Researcher: The site on this target, an Arf-GAP domain-containing protein from Mucorales, has a tryptophan on a strand, amid greasy and positively charged side chains.

The target sequence is: MREKQSRATQERHERILNELCKIEGNNKCADCLTPSPRWASYSLGIFLCIRCASLHRKMGTHISKVKSISMDQWTAQEIQNMKEKGGNNNVNQQVISAQDRYSSRNTGVSYTKYK

The starting minibinder, 63 residues long, is: MSEIEYYNRELDKLYEILDEIRDELYDIGAEDAEAGGDPEIEKLLIAALFAIKIGKDLIDENQ

Modelled complex:
Amino acid sequence: MREKQSRATQERHERILNELCKIEGNNKCADCLTPSPRWASYSLGIFLCIRCASLHRKMGTHISKVKSISMDQWTAQEIQNMKEKGGNNNVNQQVISAQDRYSSRNTGVSYTKYK
Amino acid sequence: MSEIEYYNRELDKLYEILDEIRDELYDIGAEDAEAGGDPEIEKLLIAALFAIKIGKDLIDENQ
Repeated sequence: MREKQSRATQERHERILNELCKIEGNNKCADCLTPSPRWASYSLGIFLCIRCASLHRKMGTHISKVKSISMDQWTAQEIQNMKEKGGNNNVNQQVISAQDRYSSRNTGVSYTKYK
Repeated sequence: MSEIEYYNRELDKLYEILDEIRDELYDIGAEDAEAGGDPEIEKLLIAALFAIKIGKDLIDENQ
């Protein structure tokens, strides 16, 4: 069932996400470091450029669920999850720690980073 | 079915079509990213996604 939000609610939610993007680490794509990411994985809690967001969609929704900050509607719960995950630096620190068990050799987004 | 119910049902169908196109645009984006990324393709994808947002917003205004 499609959830409808007022325009005022949509604008408020986007402003919150824009403030989150100003935090150090969130101002660059979590996967490729391209500045000023305008997409996000709301399941993983990271901000992404369009290229990495597109690759995340191809990985499947069981791994990553993505939205555009400005072009998709966000629920309050999705925004709360972004806050609770602690941003790009926190999520990447957790992922890098897990990868130490594999000696991972990825050159950007790979289908193994987010397992 | 009332005229209003029919009207809203047709707008819901259009919204779903826009979502399907949005999904296809992301599939194209993934293919482009895997090929190394082309800034011109990225600009066109962003423009198309924005047009879809405009359409979806207009549908919501008319329901």

How do they meet?

Modeller: Every structure and outcome here is a computed prediction, untested by experiment. The binder's first helix lies against the target's Trp39 and its helical stretch from Arg51 to Lys58, while the second covers target Ile50 and Met71. Each mutant is built on and compared with the incumbent, the best design so far.

Researcher: Would one expect E42H to bind less well than the starting design?

Modeller: Yes, weaker binding is expected. Glu42, in the binder's second helix, rests on target Ile50 and forms a salt bridge with target Arg51. Histidine makes no lasting contact, probably because a mostly neutral ring is a poor partner for arginine.

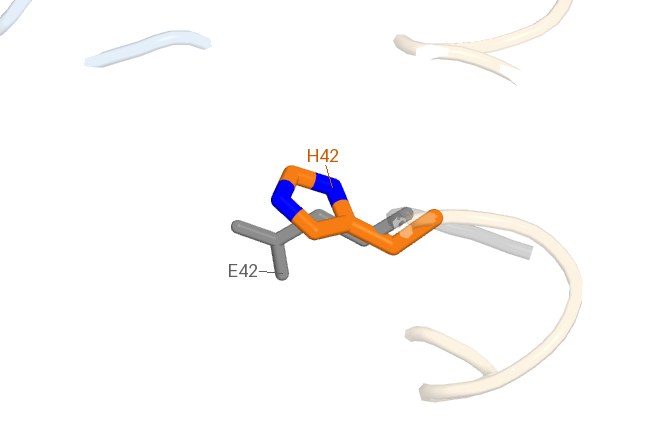
E42H, with the old side chain gray and the new one orange; target residues, blue in other close-ups, are too distant to appear. Here and below, any dashes link polar atoms that lie close in one sampled model; the text follows the consensus of the predictions, so the two can differ.

Researcher: Is F50I an improvement or a regression?

Modeller: A predicted regression. Binder Phe50, in the second helix, leans on target Met71, and so does isoleucine. Elsewhere, binder Glu34 comes away from target Leu55 and binder Lys53 nears the like-charged target Arg7, but new polar contacts also form, so the cause is unclear.

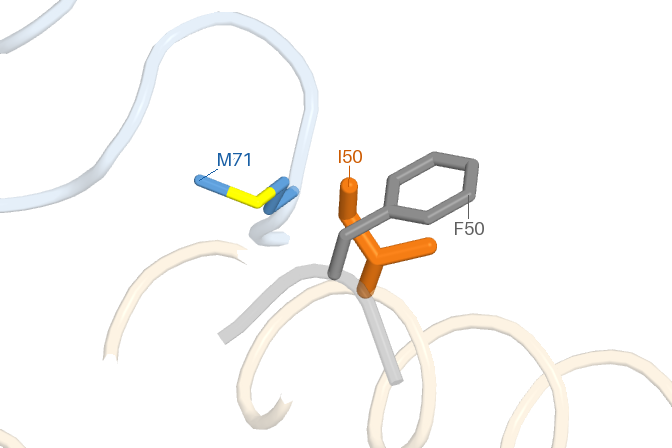
F50I beside target Met71.

Researcher: Would A30V with E34P hurt the binder's grip?

Modeller: Yes, it is predicted to weaken greatly. In the first helix, binder Ala30 nestles against target Ser54, Leu55 and Lys58, while binder Glu34 touches target Leu55, pairs with Lys58 and hydrogen-bonds to Tyr111. The mutant cannot be placed reliably. Proline may disrupt the helix, or valine may crowd the interface.

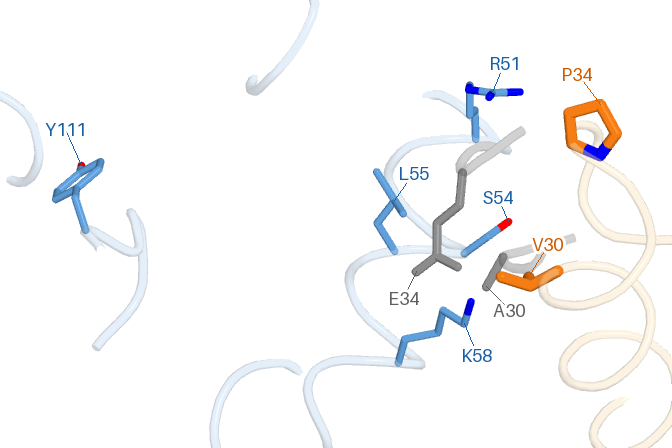
A30V and E34P with target Arg51, Ser54, Leu55, Lys58 and Tyr111.

Researcher: If we swap in G37Y and D60N, does the binder hold on any differently?

Modeller: Yes, its modelled hold is far poorer, with no dependable bound arrangement. Binder Gly37, in a loop, only grazes target Arg51, and binder Asp60, in the second helix, pairs with target Arg2. Losing either glycine's backbone freedom or aspartate's charge could be responsible.

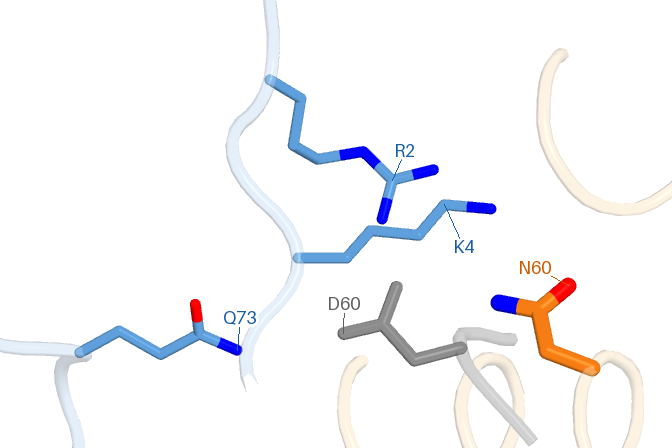
D60N laid onto the incumbent's pose, with target Arg2, Lys4 and Gln73.

Researcher: Does L45Y tend to improve or spoil binding?

Modeller: It tends to spoil it in the prediction. Leu45, in the binder's second helix, just brushes target Ile50. Tyrosine packs against that residue, but binder Glu42 loses its salt bridge to target Arg51. The larger ring may cost more than it adds.

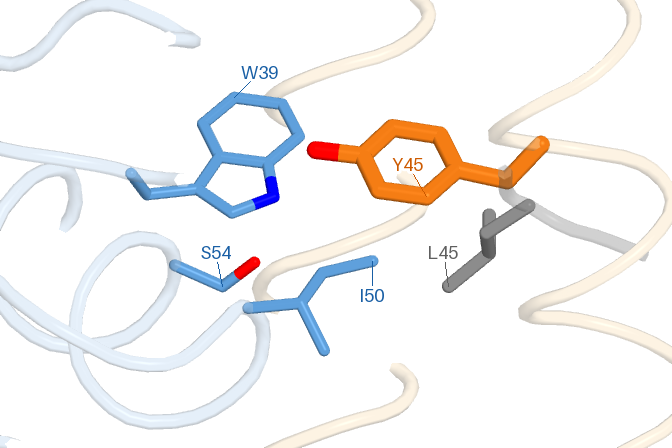
L45Y with target Trp39, Ile50 and Ser54.

Researcher: What happens to binding with A30L and E42D?

Modeller: It is predicted to go down. Binder Leu30 touches the same residues as alanine, and binder Asp42 keeps the bridge to target Arg51 but no longer reaches target Ile50. Either the added bulk or the shorter acid might explain it.

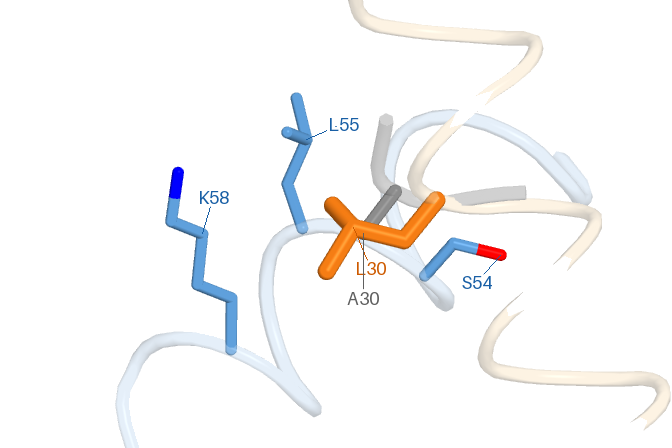
A30L with target Ser54, Leu55 and Lys58.

Researcher: Would one anticipate D12E binding less well than the incumbent?

Modeller: No, comparable binding is anticipated, so the binder keeps Asp12. Either acid at this first-helix position forms a salt bridge with target Arg2, which sits in a loop and can presumably adjust to the extra length.

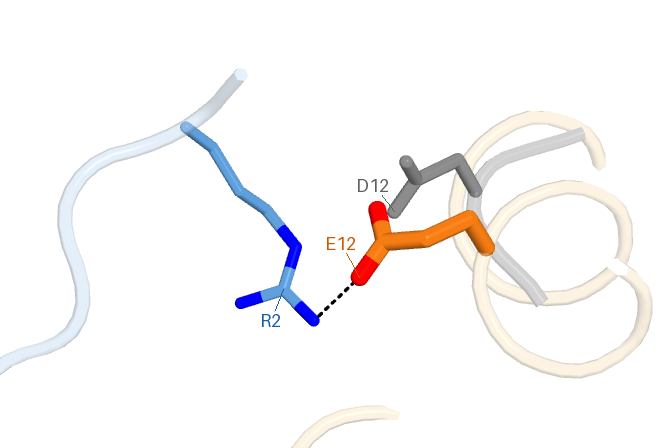
D12E beside target Arg2.

Researcher: Is E31Y a step forward or back?

Modeller: A long step back in predicted binding. Glu31, in the binder's first helix, has no steady partner on the target, yet the mutant has no trustworthy placement. The contacts do not explain this.

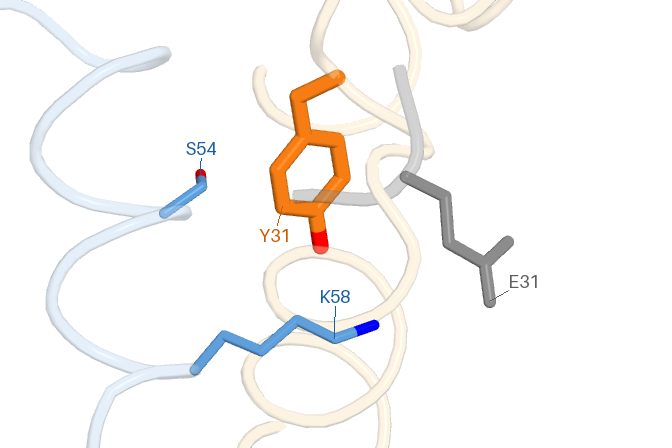
E31Y laid onto the incumbent's pose, with target Ser54 and Lys58.

Researcher: Would A33N hurt the grip?

Modeller: Yes, the computed grip weakens sharply. Binder Ala33, in the first helix, fits against target Arg51 and Leu55, and with asparagine the binding mode becomes uncertain. A polar amide may be hard to bury there, and it also favors helices less than alanine does.

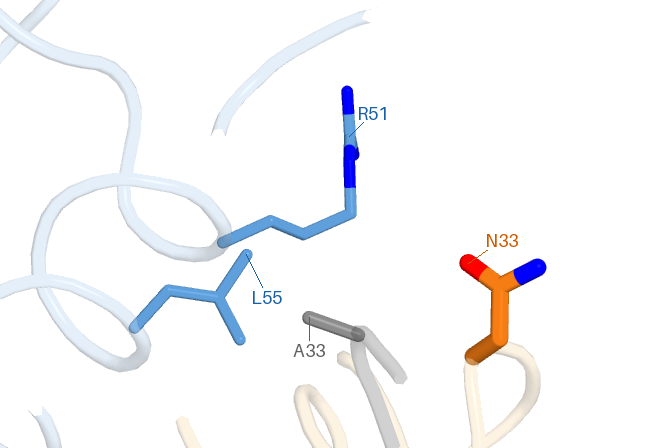
A33N laid onto the incumbent's pose, with target Arg51 and Leu55.

Researcher: With E16D and E34L swapped in, does the hold change?

Modeller: Yes, this mutant is predicted to hold on better and becomes the incumbent. Both positions are in the binder's first helix, and neither acid at 16 steadily contacts the target. Binder Leu34 gives up glutamate's links to target Lys58 and Tyr111 but stays against target Leu55. Pairing two leucines plausibly helps, though neither substitution is seen alone.

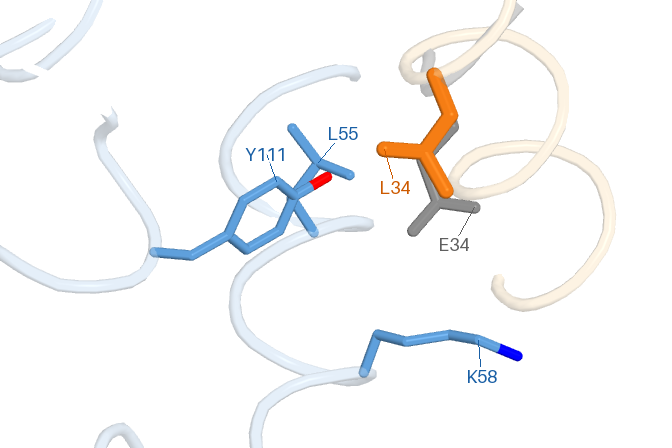
E34L with target Leu55, Lys58 and Tyr111.

Researcher: Could you tell me whether G29L helps or spoils binding?

Modeller: It is expected to spoil it. Binder Gly29, in the first helix, scarcely meets target Ser54. Leucine reaches target Trp39 and Ile50, but the binder shifts, its Ala30 leaving target Lys58 and its Ala33 leaving target Arg51. Glycine probably lets the helix sit close.

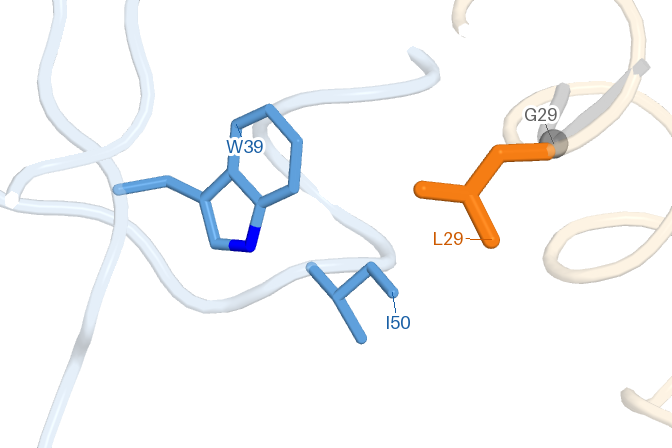
G29L with target Trp39 and Ile50, the old binder laid onto the new pose.

Researcher: What becomes of binding with I46V and K53L?

Modeller: Predicted binding falls steeply. In the second helix, binder Ile46 rests on target Ile50 and binder Lys53 on target Met71. The mutant has no reliable docked position. Valine may leave a gap, or leucine may lack lysine's flexible reach, but their effects cannot be separated.

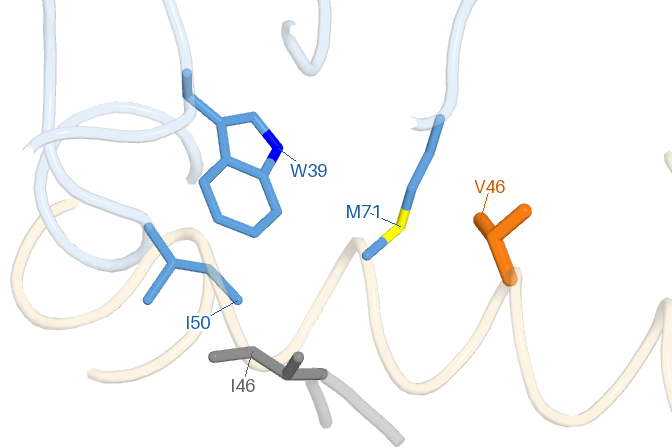
I46V laid onto the incumbent's pose, with target Trp39, Ile50 and Met71.

Researcher: Would one expect F50E to bind less well than the incumbent?

Modeller: No, better binding is expected, and F50E is carried forward with E16D and E34L. Binder Glu50 lies against target Met71 as phenylalanine does, with no new salt bridge, so the contacts leave the gain unexplained. Perhaps its carbon stem supplies enough packing while its charge suits a site rich in arginine and lysine.

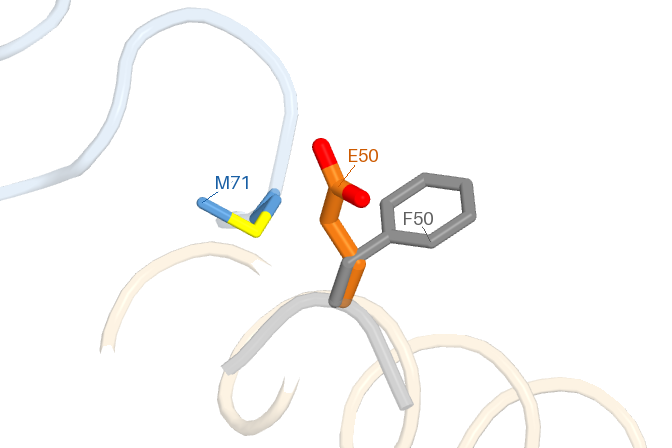
F50E beside target Met71.

Researcher: Is G55A an improvement or a regression?

Modeller: Neither; it is modelled on par and is not kept. Neither glycine nor alanine at this position in the binder's second helix engages the target, and any helix stabilization from alanine brings no evident benefit.

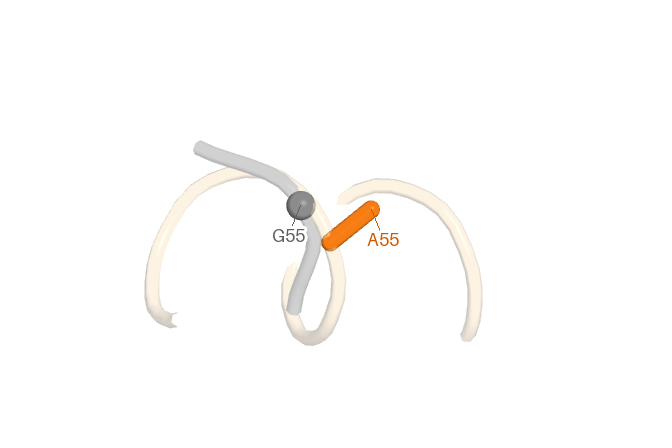
G55A, with no target residue near enough to draw.

Researcher: Would D23K with L49Y loosen the grip?

Modeller: Yes, severely, according to the prediction. Binder Asp23, in the first helix, pairs with target Arg57, whereas lysine finds no partner. In the second helix, binder Tyr49 keeps leucine's contact with target Met71 and adds target Trp39. Binder Asp27 also loses the bridge to target Lys58 that it has in the incumbent. The charge reversal is a natural suspect, but tyrosine may contribute.

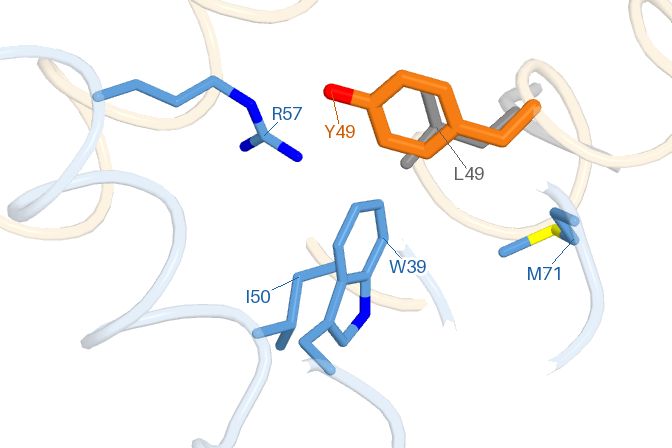
L49Y with target Trp39, Ile50, Arg57 and Met71.

Researcher: If we swap in Y15N, is the hold any different?

Modeller: Not really; the computed hold is similar, and the incumbent stays. Binder Tyr15, in the first helix, lies against target Arg2. Asparagine loses that contact, and binder Asp12 loses its bridge to the same arginine, which suggests that both interactions are dispensable.

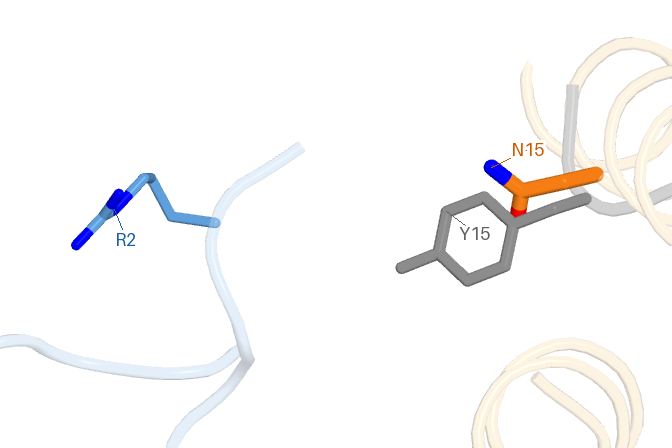
Y15N beside target Arg2.

Researcher: Do R22E and A30Q together tend to improve or spoil binding?

Modeller: They are predicted to spoil it badly. Binder Arg22, in the first helix, pairs with target Asp72, despite lying near target Arg57. Glutamate replaces that pairing with two neighboring negative charges. Binder Gln30 keeps alanine's contacts with target Ser54 and Lys58 and adds Leu55. Repulsion, crowding or both could be at work.

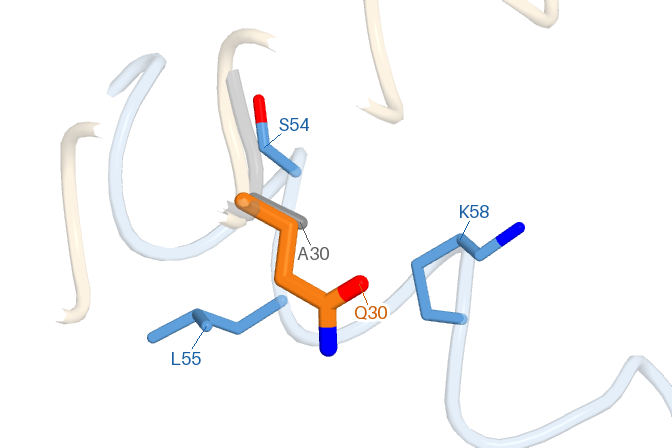
A30Q with target Ser54, Leu55 and Lys58.

Researcher: What happens to binding with A33V and E42D?

Modeller: It is expected to stay put, so neither is adopted. Binder Val33 meets target Arg51 and Leu55 as alanine does. Binder Asp42 keeps the salt bridge to target Arg51 and rests against that residue instead of target Ile50. Both substitutions preserve the original chemistry, which may be why the pair is tolerated.

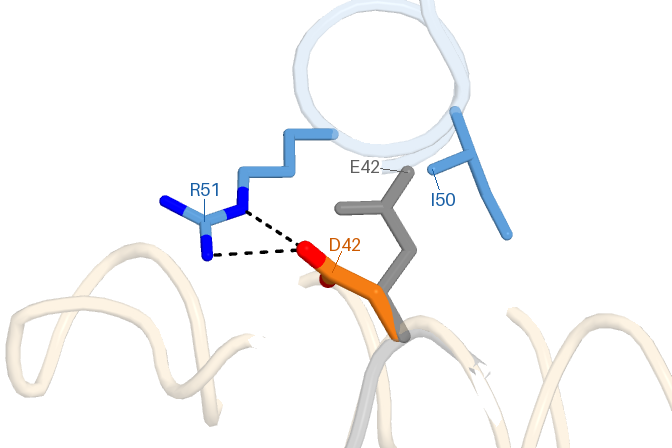
E42D with target Ile50 and Arg51.

Researcher: Which design comes out best overall?

Modeller: The one carrying E16D, E34L and F50E. It is predicted to bind far better than the start, and its interface is modelled with confidence.

Its sequence is: MSEIEYYNRELDKLYDILDEIRDELYDIGAEDALAGGDPEIEKLLIAALEAIKIGKDLIDENQ

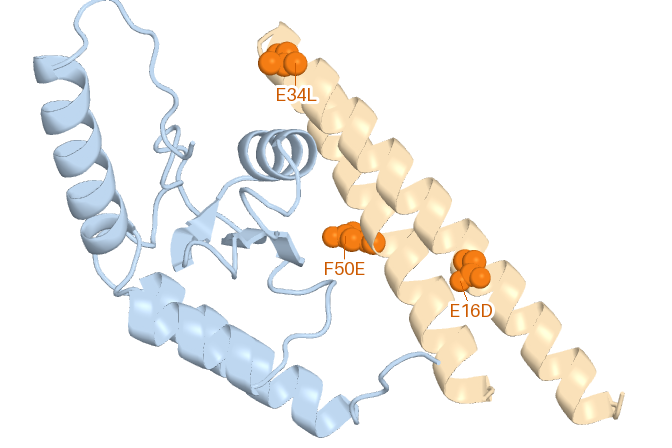
The final complex, with the target pale blue, the binder pale orange and the side chains changed from the start as orange spheres.

Researcher: What does this target want from a binder?

Modeller: The predictions favor two closely fitting helices with charges that complement the target's. Binder Asp23, Asp27, Glu42 and Asp60 pair with target Arg57, Lys58, Arg51 and Arg2 respectively, and binder Arg22 pairs with target Asp72. The case for an acid is most direct at binder position 42, where histidine alone does worse.

For packing, they favor binder Tyr26 on target Trp39, although no mutant probes it, along with binder Leu34 on target Leu55 and binder Ile46 on target Ile50. Binder Leu49, Glu50 and Lys53 gather around target Met71, with glutamate preferred to either phenylalanine or isoleucine at 50. Where the binder's first helix comes close, they favor glycine at 29, alanine at 30 and a small nonpolar residue at 33. Binder positions 12, 15 and 55 tolerate the changes tried.

They argue against giving the binder leucine at 29, asparagine at 33, or tyrosine at 31 or 45. Extra bulk at 30, proline at 34 and reversed charges at 22 or 23 also look best avoided, though that evidence comes only from paired substitutions.